# Mutating a nanobody against ribosomal protein bL21

The target was the bacterial large ribosomal subunit protein bL21: MSYAIIETGGKQYRVEVGRFYDVELLEAEPDSKLTIDKVLFANLDGDISIGQPIVDNASVEVTVLRHLKAKKVIVYKMRPKKKTRRKNGHRQPLSRIMVEAINLSGKAA

The starting nanobody, numbered sequentially like the target, was: QVQLQESGGGLVQPGGSLRLSCAASGTIASIDSLGWYRQAPGKERELVASIYKDGEAYYAESVEGRFTISRDNVKNTLYLQMNSLKPEDTAMYYCRDYDSQSWGQGTQVTVSS

Folding the sequences together gives this model.
């Protein structure tokens, strides 16, 4: 099984080829192709590469599908009588990406 | 590697339906991710829908609610059910095996009155 751990927007994502993911907003138009070079870990059919902190010569090709806002997140509400902590929801701008390929030194998955 | 062959395209009126099929020369049960793309004249190839082996599916905004992707691992076939077709859906449709990066030869869908 092939997958990689990438970092973008200060967050890490475990990605597999042919799946979509919602990541921190990217500066690309929908239908644009991007290459993500911050690869922390890669497994290409059992060929494991571990970054220290980044795997050299690794990249993940993606297509930006659309931009969206994350669902409202309410973690905890706080009120005096009910002892509930309330955190107002906020919606992070996100980009939905399709993972097209995981490359390592000329190999792709 | 895997050879893919699309079928089921044709000429249809707006509002009509078509079901595309993509037959694989090998077993698709071991393929994690499969998808349908389309390319209209003068445009780049774009993702229409994809499906993972657990049945999780993605749809492009322009087709969501109208198209349904499915896979039948017993029949070794990927499907795209296209309902409420519009002229904008006119394109060559390709199936893709993400694991092997293989594409089919395409099947033409034409939606016009």
């Amino acid at each position: 099984m092939s997958y990689a751990i990438i970092e973008t927007g200060g967050k890490q994502y475990r990605v597999e080829v042919g799946r979509f993911y919602d990541v921190e907003l990217l500066e690309a138009e929908p239908d644009s192709k991007l290459t993500i070079d911050k690869v922390l870990f890669a497994n290409l059919d059992g060929d494991i590469s571990i970054g220290q902190p980044i795997v050299d010569n690794a990249s993940v090709e993606v297509t930006v599908l659309r931009h969206l806002k994350a669902k409202k997140v309410i973690v905890y509400k706080m009120r005096p009588k009910k002892k509930t902590r309330r955190k107002n929801g906020h919606r992070q701008p996100l980009s939905r990406i399709m993972v097209e390929a995981i490359n390592l030194s000329g190999k792709a998955a | 590697q895997v050879q893919l062959q699309e079928s089921g395209g044709g000429l249809v009126q707006p509002g009509g339906s078509l079901r595309l099929s993509c037959a694989a020369s090998g077993t698709i049960a071991s393929i994690d991710s499969l998808g349908w793309y389309r390319q209209a004249p003068g445009k780049e190839r774009e993702l229409v829908a994809s499906i993972y082996k657990d049945g999780e599916a993605y749809y492009a905004e322009s087709v969501e609610g109208r198209f349904t992707i499915s896979r039948d691992n017993v029949k070794n076939t990927l499907y795209l059910q296209m309902n409420s077709l519009k002229p904008e859906d006119t394109a060559m449709y390709y199936c893709r095996d993400y694991d092997s990066q293989s594409w089919g030869q395409g099947t033409q869908v034409t939606v016009s009155s």

Every structure and outcome described here was predicted by computation, and none was measured.

1. Y58L, in the binder's CDR2, improved the modelled interface. Leucine rested against target F20 and L65 as tyrosine had, while binder E61 and S62 gained backbone hydrogen bonds with target D31, and E61 also met target P30. A smaller hydrophobic side chain may have let the surfaces settle closer. This candidate became the template, the best design so far and the base for further mutations.

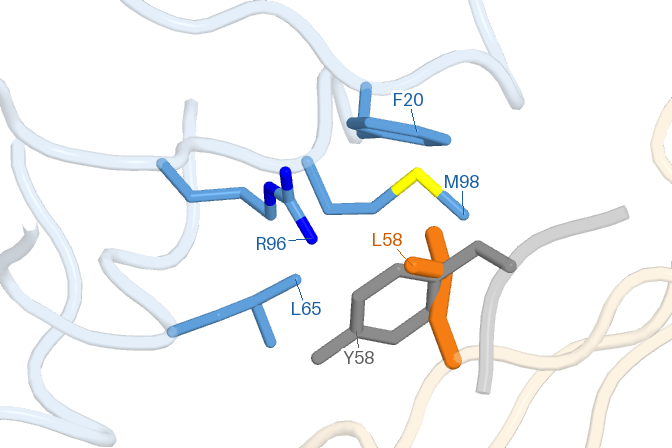
Y58L beside target F20, L65, R96 and M98, with the old side chain gray, the new one orange and target residues blue. Dashes in these pictures mark polar contacts in a single prediction; only those that persist from model to model count as bonds in the text.

2. With Y52Q, also in CDR2, the modelled interface improved again. Tyrosine had lain against target R19 and F20 and hydrogen-bonded to the F20 backbone. Glutamine instead hydrogen-bonded to R19, suggesting that a flexible, neutral amide suited this partly polar site. The mutation was kept.

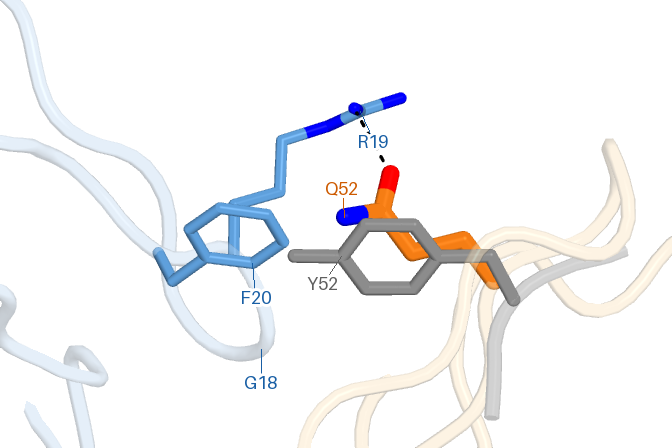
Y52Q with target G18, R19 and F20.

3. The next candidate combined S33L in CDR1 with R96L in CDR3, and the modelled interface deteriorated sharply, leaving no reliable binding orientation. Binder S33 had hydrogen-bonded to the backbone of target G18, and binder R96 had held target E100 through a salt bridge and a hydrogen bond to its backbone. Leucine's side chain could supply none of these, though the pair did not reveal which loss mattered more.

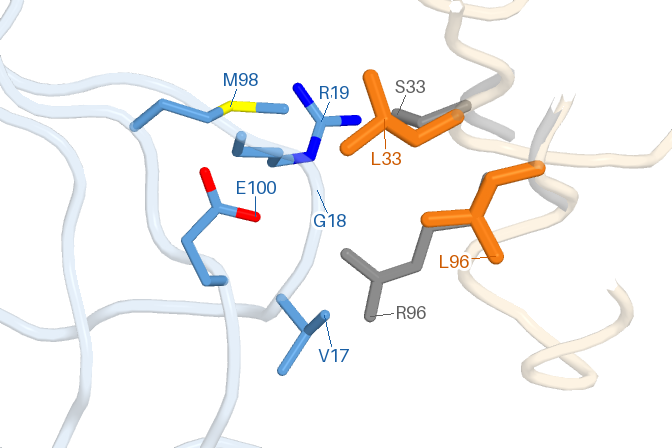
S33L and R96L laid onto the template's pose, with target G18 and E100.

4. S50H, in CDR2, made the modelled interface deteriorate. Serine had only grazed target M98, whereas histidine pressed on M98 and G18 and hydrogen-bonded to the G18 backbone. However, binder D32 lost its salt bridge to target R19, so the ring may have gained contacts at its neighbours' expense. Serine stayed.

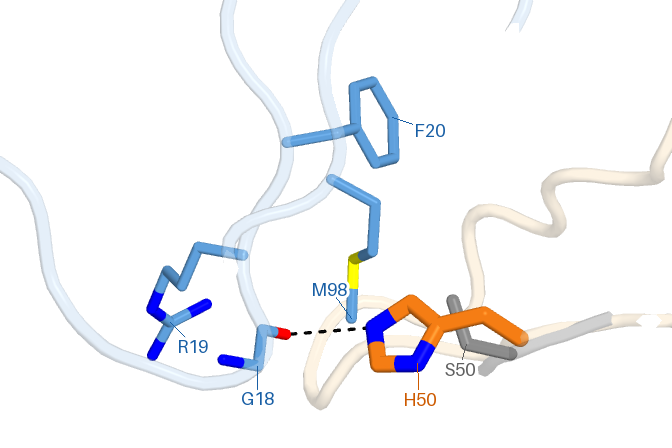
S50H with target G18, R19, F20 and M98.

5. Under the reversion L58Y, the modelled interface deteriorated. The template's leucine touched target F20, L65, R96 and M98, but tyrosine kept only F20. The flat ring apparently fitted this largely hydrophobic patch less well, and leucine was retained.

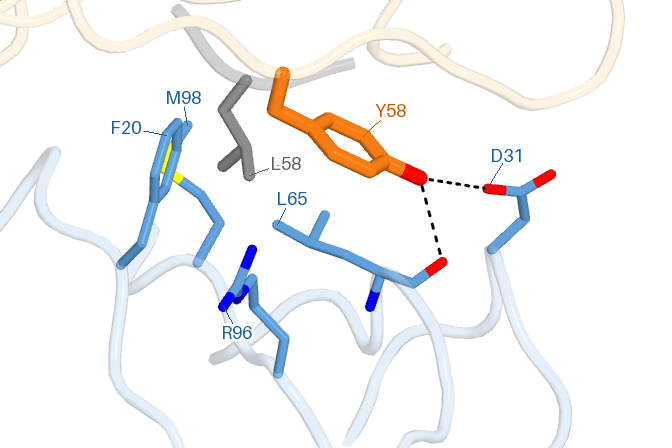
L58Y with target F20, L65, R96 and M98.

6. Pairing L58Q with R96W in the binder also led the modelled interface to deteriorate. Glutamine gave up most of leucine's patch, lying against target R19 and F20 and hydrogen-bonding to the F20 backbone. Tryptophan hardly reached target E100, to which arginine had been salt-bridged. Binder Y37 lost its hydrogen bond to E100, and binder E44 its salt bridge to target K33. Either mutation could have been responsible, and neither was kept.

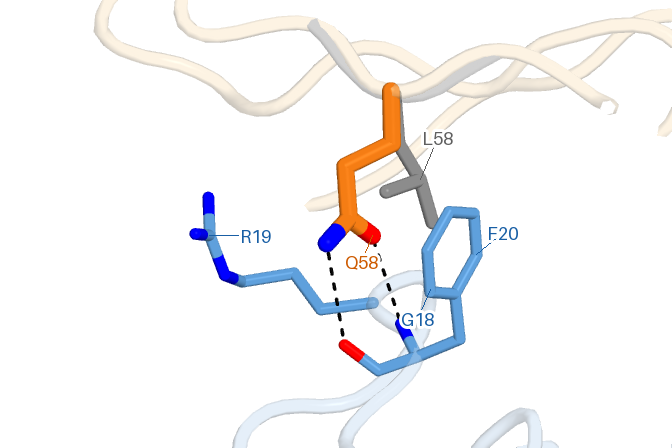
L58Q with target G18, R19 and F20, the old binder laid onto the new pose.

7. The modelled interface deteriorated with Y98S in CDR3. Tyrosine had covered target G18 and M98, while serine only brushed target V17 and G18. A new hydrogen bond from binder Q52 to the G18 backbone apparently could not make up for the missing ring.

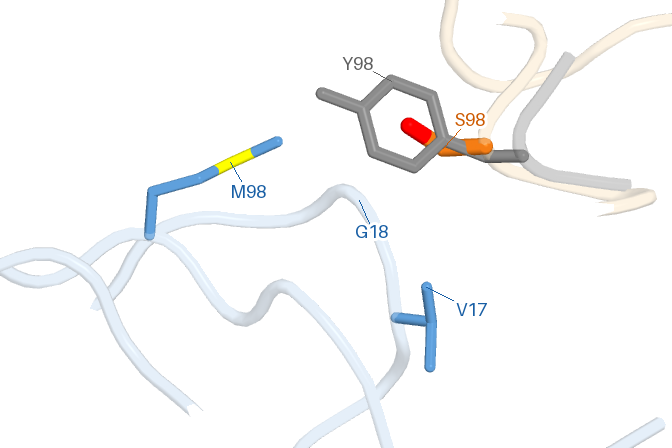
Y98S with target V17, G18 and M98.

8. When Q52K was combined with L58Y, the modelled interface deteriorated severely. No dependable pose remained in place of Q52's hydrogen bond to target R19 and L58's hydrophobic contacts. L58Y alone had done less harm to this template, so lysine probably added to the damage, perhaps by bringing a positive charge near R19.

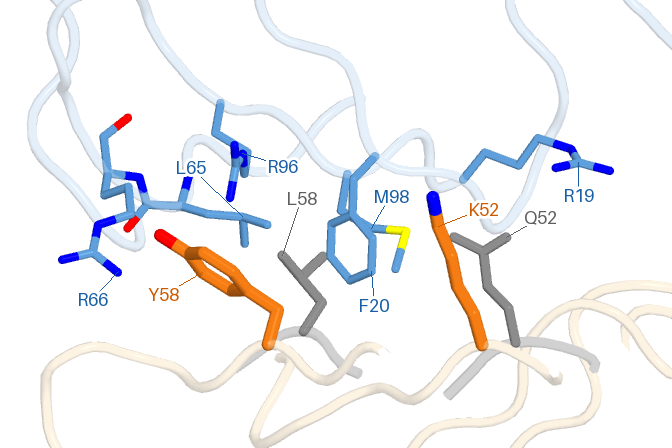
Q52K and L58Y with target R19, F20, L65 and R96.

9. Y59N, in CDR2, improved the modelled interface. Both residues made the same backbone hydrogen bond with target R66, so the local contacts did not explain the gain. Elsewhere, binder Q52 bonded to the backbone of target G18, and binder Q101 met target A109 and bonded to its backbone. This candidate became the template.

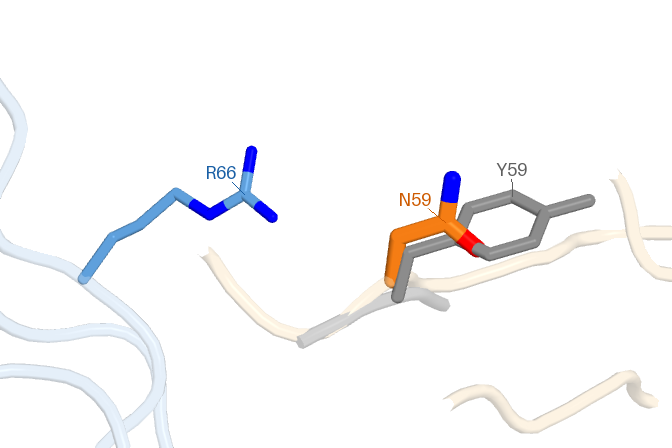
Y59N with target R66.

10. Reverting with N59Y while adding Y98R made the modelled interface deteriorate greatly, and the binder could not be placed with confidence. In the template, N59 had a backbone bond with target R66, and Y98 lay on target V17 and G18. A charged arginine may have suited that nonpolar surface poorly, but its effect was not separated from the reversion's.

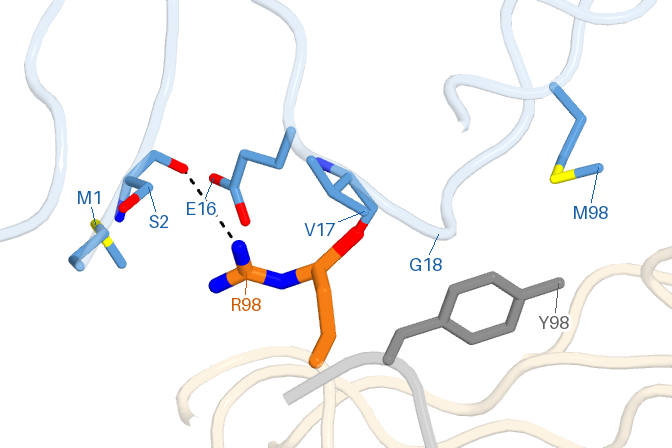
Y98R with target V17, G18 and M98.

11. With S50D alone, the modelled interface deteriorated drastically and no convincing pose emerged. Serine had made only glancing contact with target M98. Burying a negative charge beside a methionine would be costly, which plausibly explained why so small a mutation did so much.

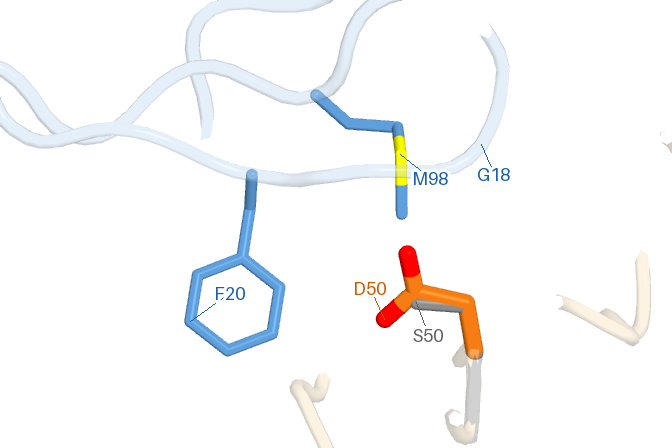
S50D laid onto the template's pose, with target G18, F20 and M98.

12. Tested by itself, S33L caused the modelled interface to deteriorate steeply, again without a trustworthy pose. This mutation was therefore enough to upset the predicted complex even with binder R96 intact. Leucine lacked the hydroxyl for serine's hydrogen bond to the target G18 backbone, and was probably too bulky for such a close approach.

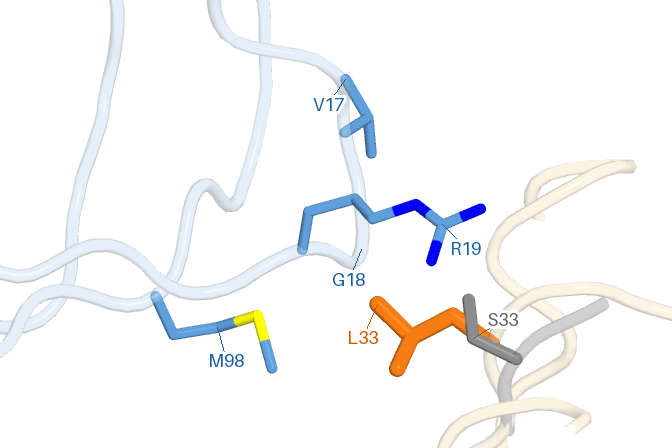
S33L laid onto the template's pose, with target V17, G18, R19 and M98.

13. Q52W and E56L, both in CDR2, left the modelled interface essentially unchanged. Tryptophan preserved the hydrogen bond to the target G18 backbone and added contacts with target F20 and M98, while leucine leaned on F20 as glutamate had. Binder L58 lost touch with target L65, and binder Y98 with target V17. Gains and losses may have cancelled, and the template stood.

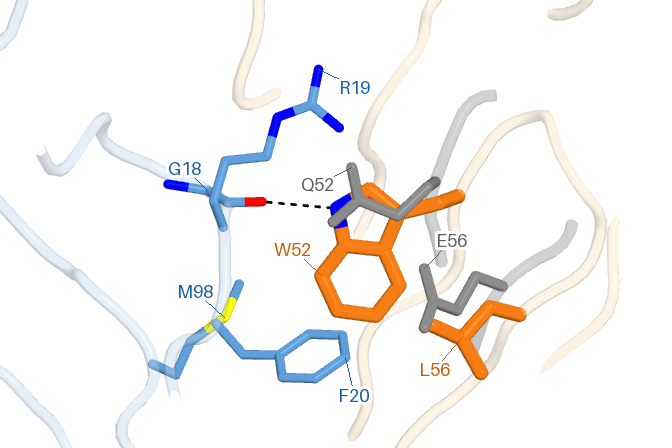
Q52W and E56L with target G18, R19, F20 and M98.

14. Y98N made the modelled interface deteriorate. Tyrosine had spanned target V17 and G18, but asparagine reached only G18, with binder Q101 taking up the V17 contact. As with serine, a small polar side chain seemed a poor substitute for the broad ring.

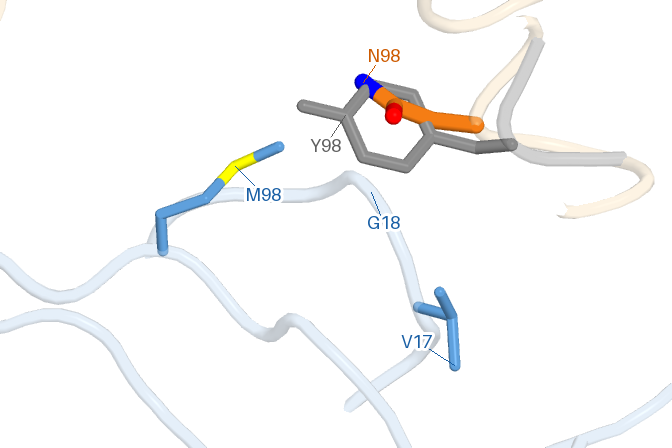
Y98N with target V17, G18 and M98.

15. For Q52F together with L58Y, the modelled interface deteriorated markedly. Phenylalanine rested on target F20 but, unlike glutamine or tryptophan, had no side-chain donor for the target G18 backbone. Tyrosine kept leucine's contacts with target F20, L65 and R96, while binder Q101 lost its hydrogen bond to target A109. The pair alone could not show which mutation cost more.

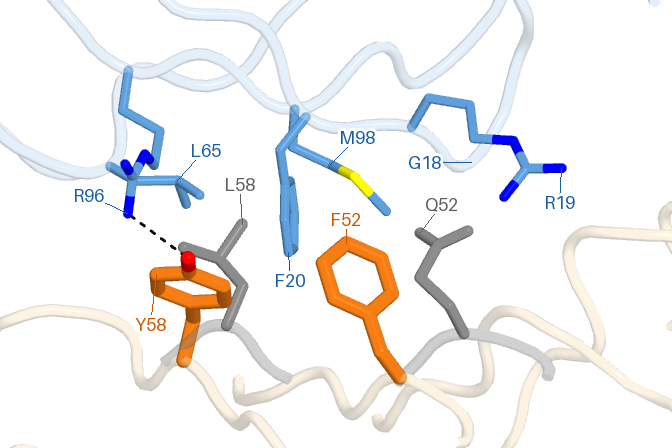
Q52F and L58Y with target G18, F20, L65 and R96.

16. L58W caused a large deterioration in the modelled interface. Tryptophan still touched target F20 and L65 but lost leucine's contact with target R96. That modest change hardly accounted for the size of the drop, though the ring may have been too large to seat well.

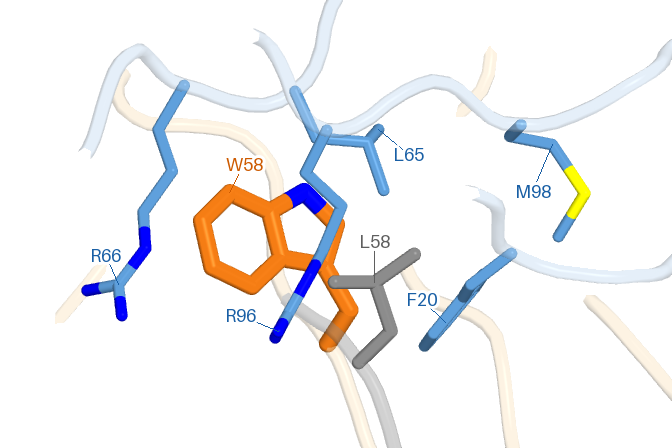
L58W with target F20, L65 and R96.

17. On the current template, L58Y alone made the modelled interface deteriorate heavily. Tyrosine retained the contacts with target F20, L65 and R96 and even added a hydrogen bond to that arginine, although binder Q101 lost its bond to target A109. The contacts offered little explanation, but the result showed that candidate 15 could have suffered as much without Q52F.

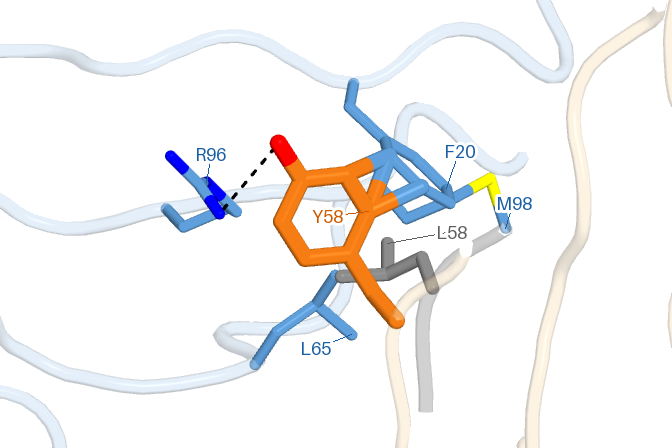
L58Y with target F20, L65 and R96.

18. S50N in CDR2 with Q101N in CDR3 improved the modelled interface. N50 packed against target M98, which serine had scarcely reached, perhaps filling the gap without histidine's bulk or aspartate's charge. N101 made no lasting contact where glutamine had held target A109. Binder D32 also lost its salt bridge to target R19, and binder Y98 its contact with target V17. Both mutations were kept, and neither could be credited separately.

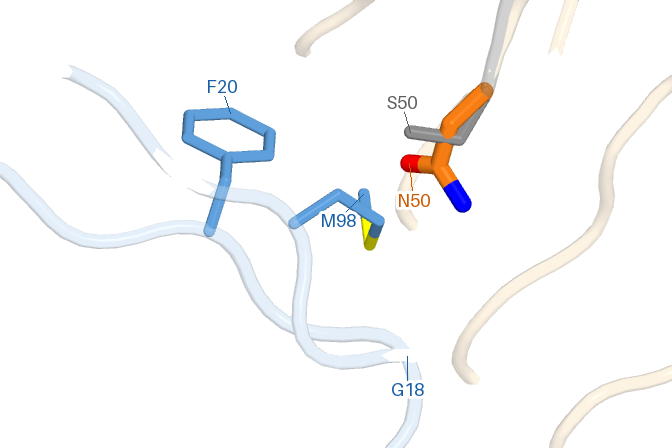
S50N with target G18, F20 and M98.

Candidate 18 was the best overall, carrying S50N, Y52Q, Y58L, Y59N and Q101N. Its modelled interface was greatly improved over the start, though predicted with only moderate confidence. Its sequence was: QVQLQESGGGLVQPGGSLRLSCAASGTIASIDSLGWYRQAPGKERELVANIQKDGEALNAESVEGRFTISRDNVKNTLYLQMNSLKPEDTAMYYCRDYDSNSWGQGTQVTVSS

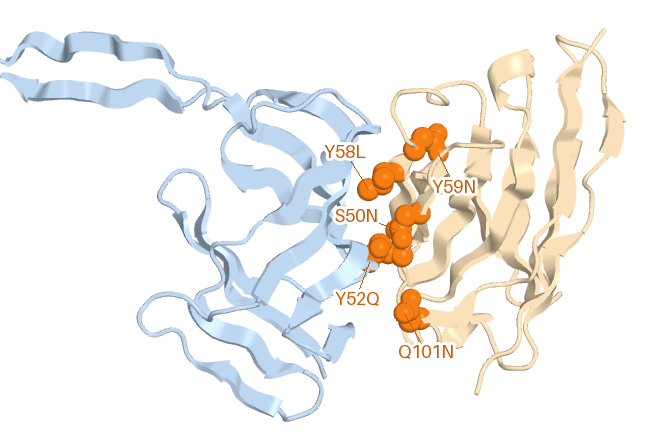
The final complex, with the target pale blue, the binder pale orange and the side chains that differ from the start as orange spheres.

Against this target, the predictions favored a compact hydrophobic leucine at binder position 58, lying on target F20 and L65. Around target G18 and R19, they favored a small hydrogen-bonding serine at binder 33, a neutral donor such as glutamine at 52, and tyrosine's ring at 98. Binder 50, facing target M98, appeared to need a small, uncharged side chain, and asparagine outperformed tyrosine at 59 for unclear reasons.

Polar contacts completed the final model: binder R96 and Y37 held target E100, binder E44 paired with target K33, and binder E61 and E64 with target R66. Their individual contributions were not isolated.

The predictions argued against aromatic rings at binder 58, leucine at 33, aspartate or histidine at 50, small polar residues at 98 and, less certainly, lysine at 52. They favored side chains that fitted the available space, since an extra hydrogen bond often failed to improve the modelled interface.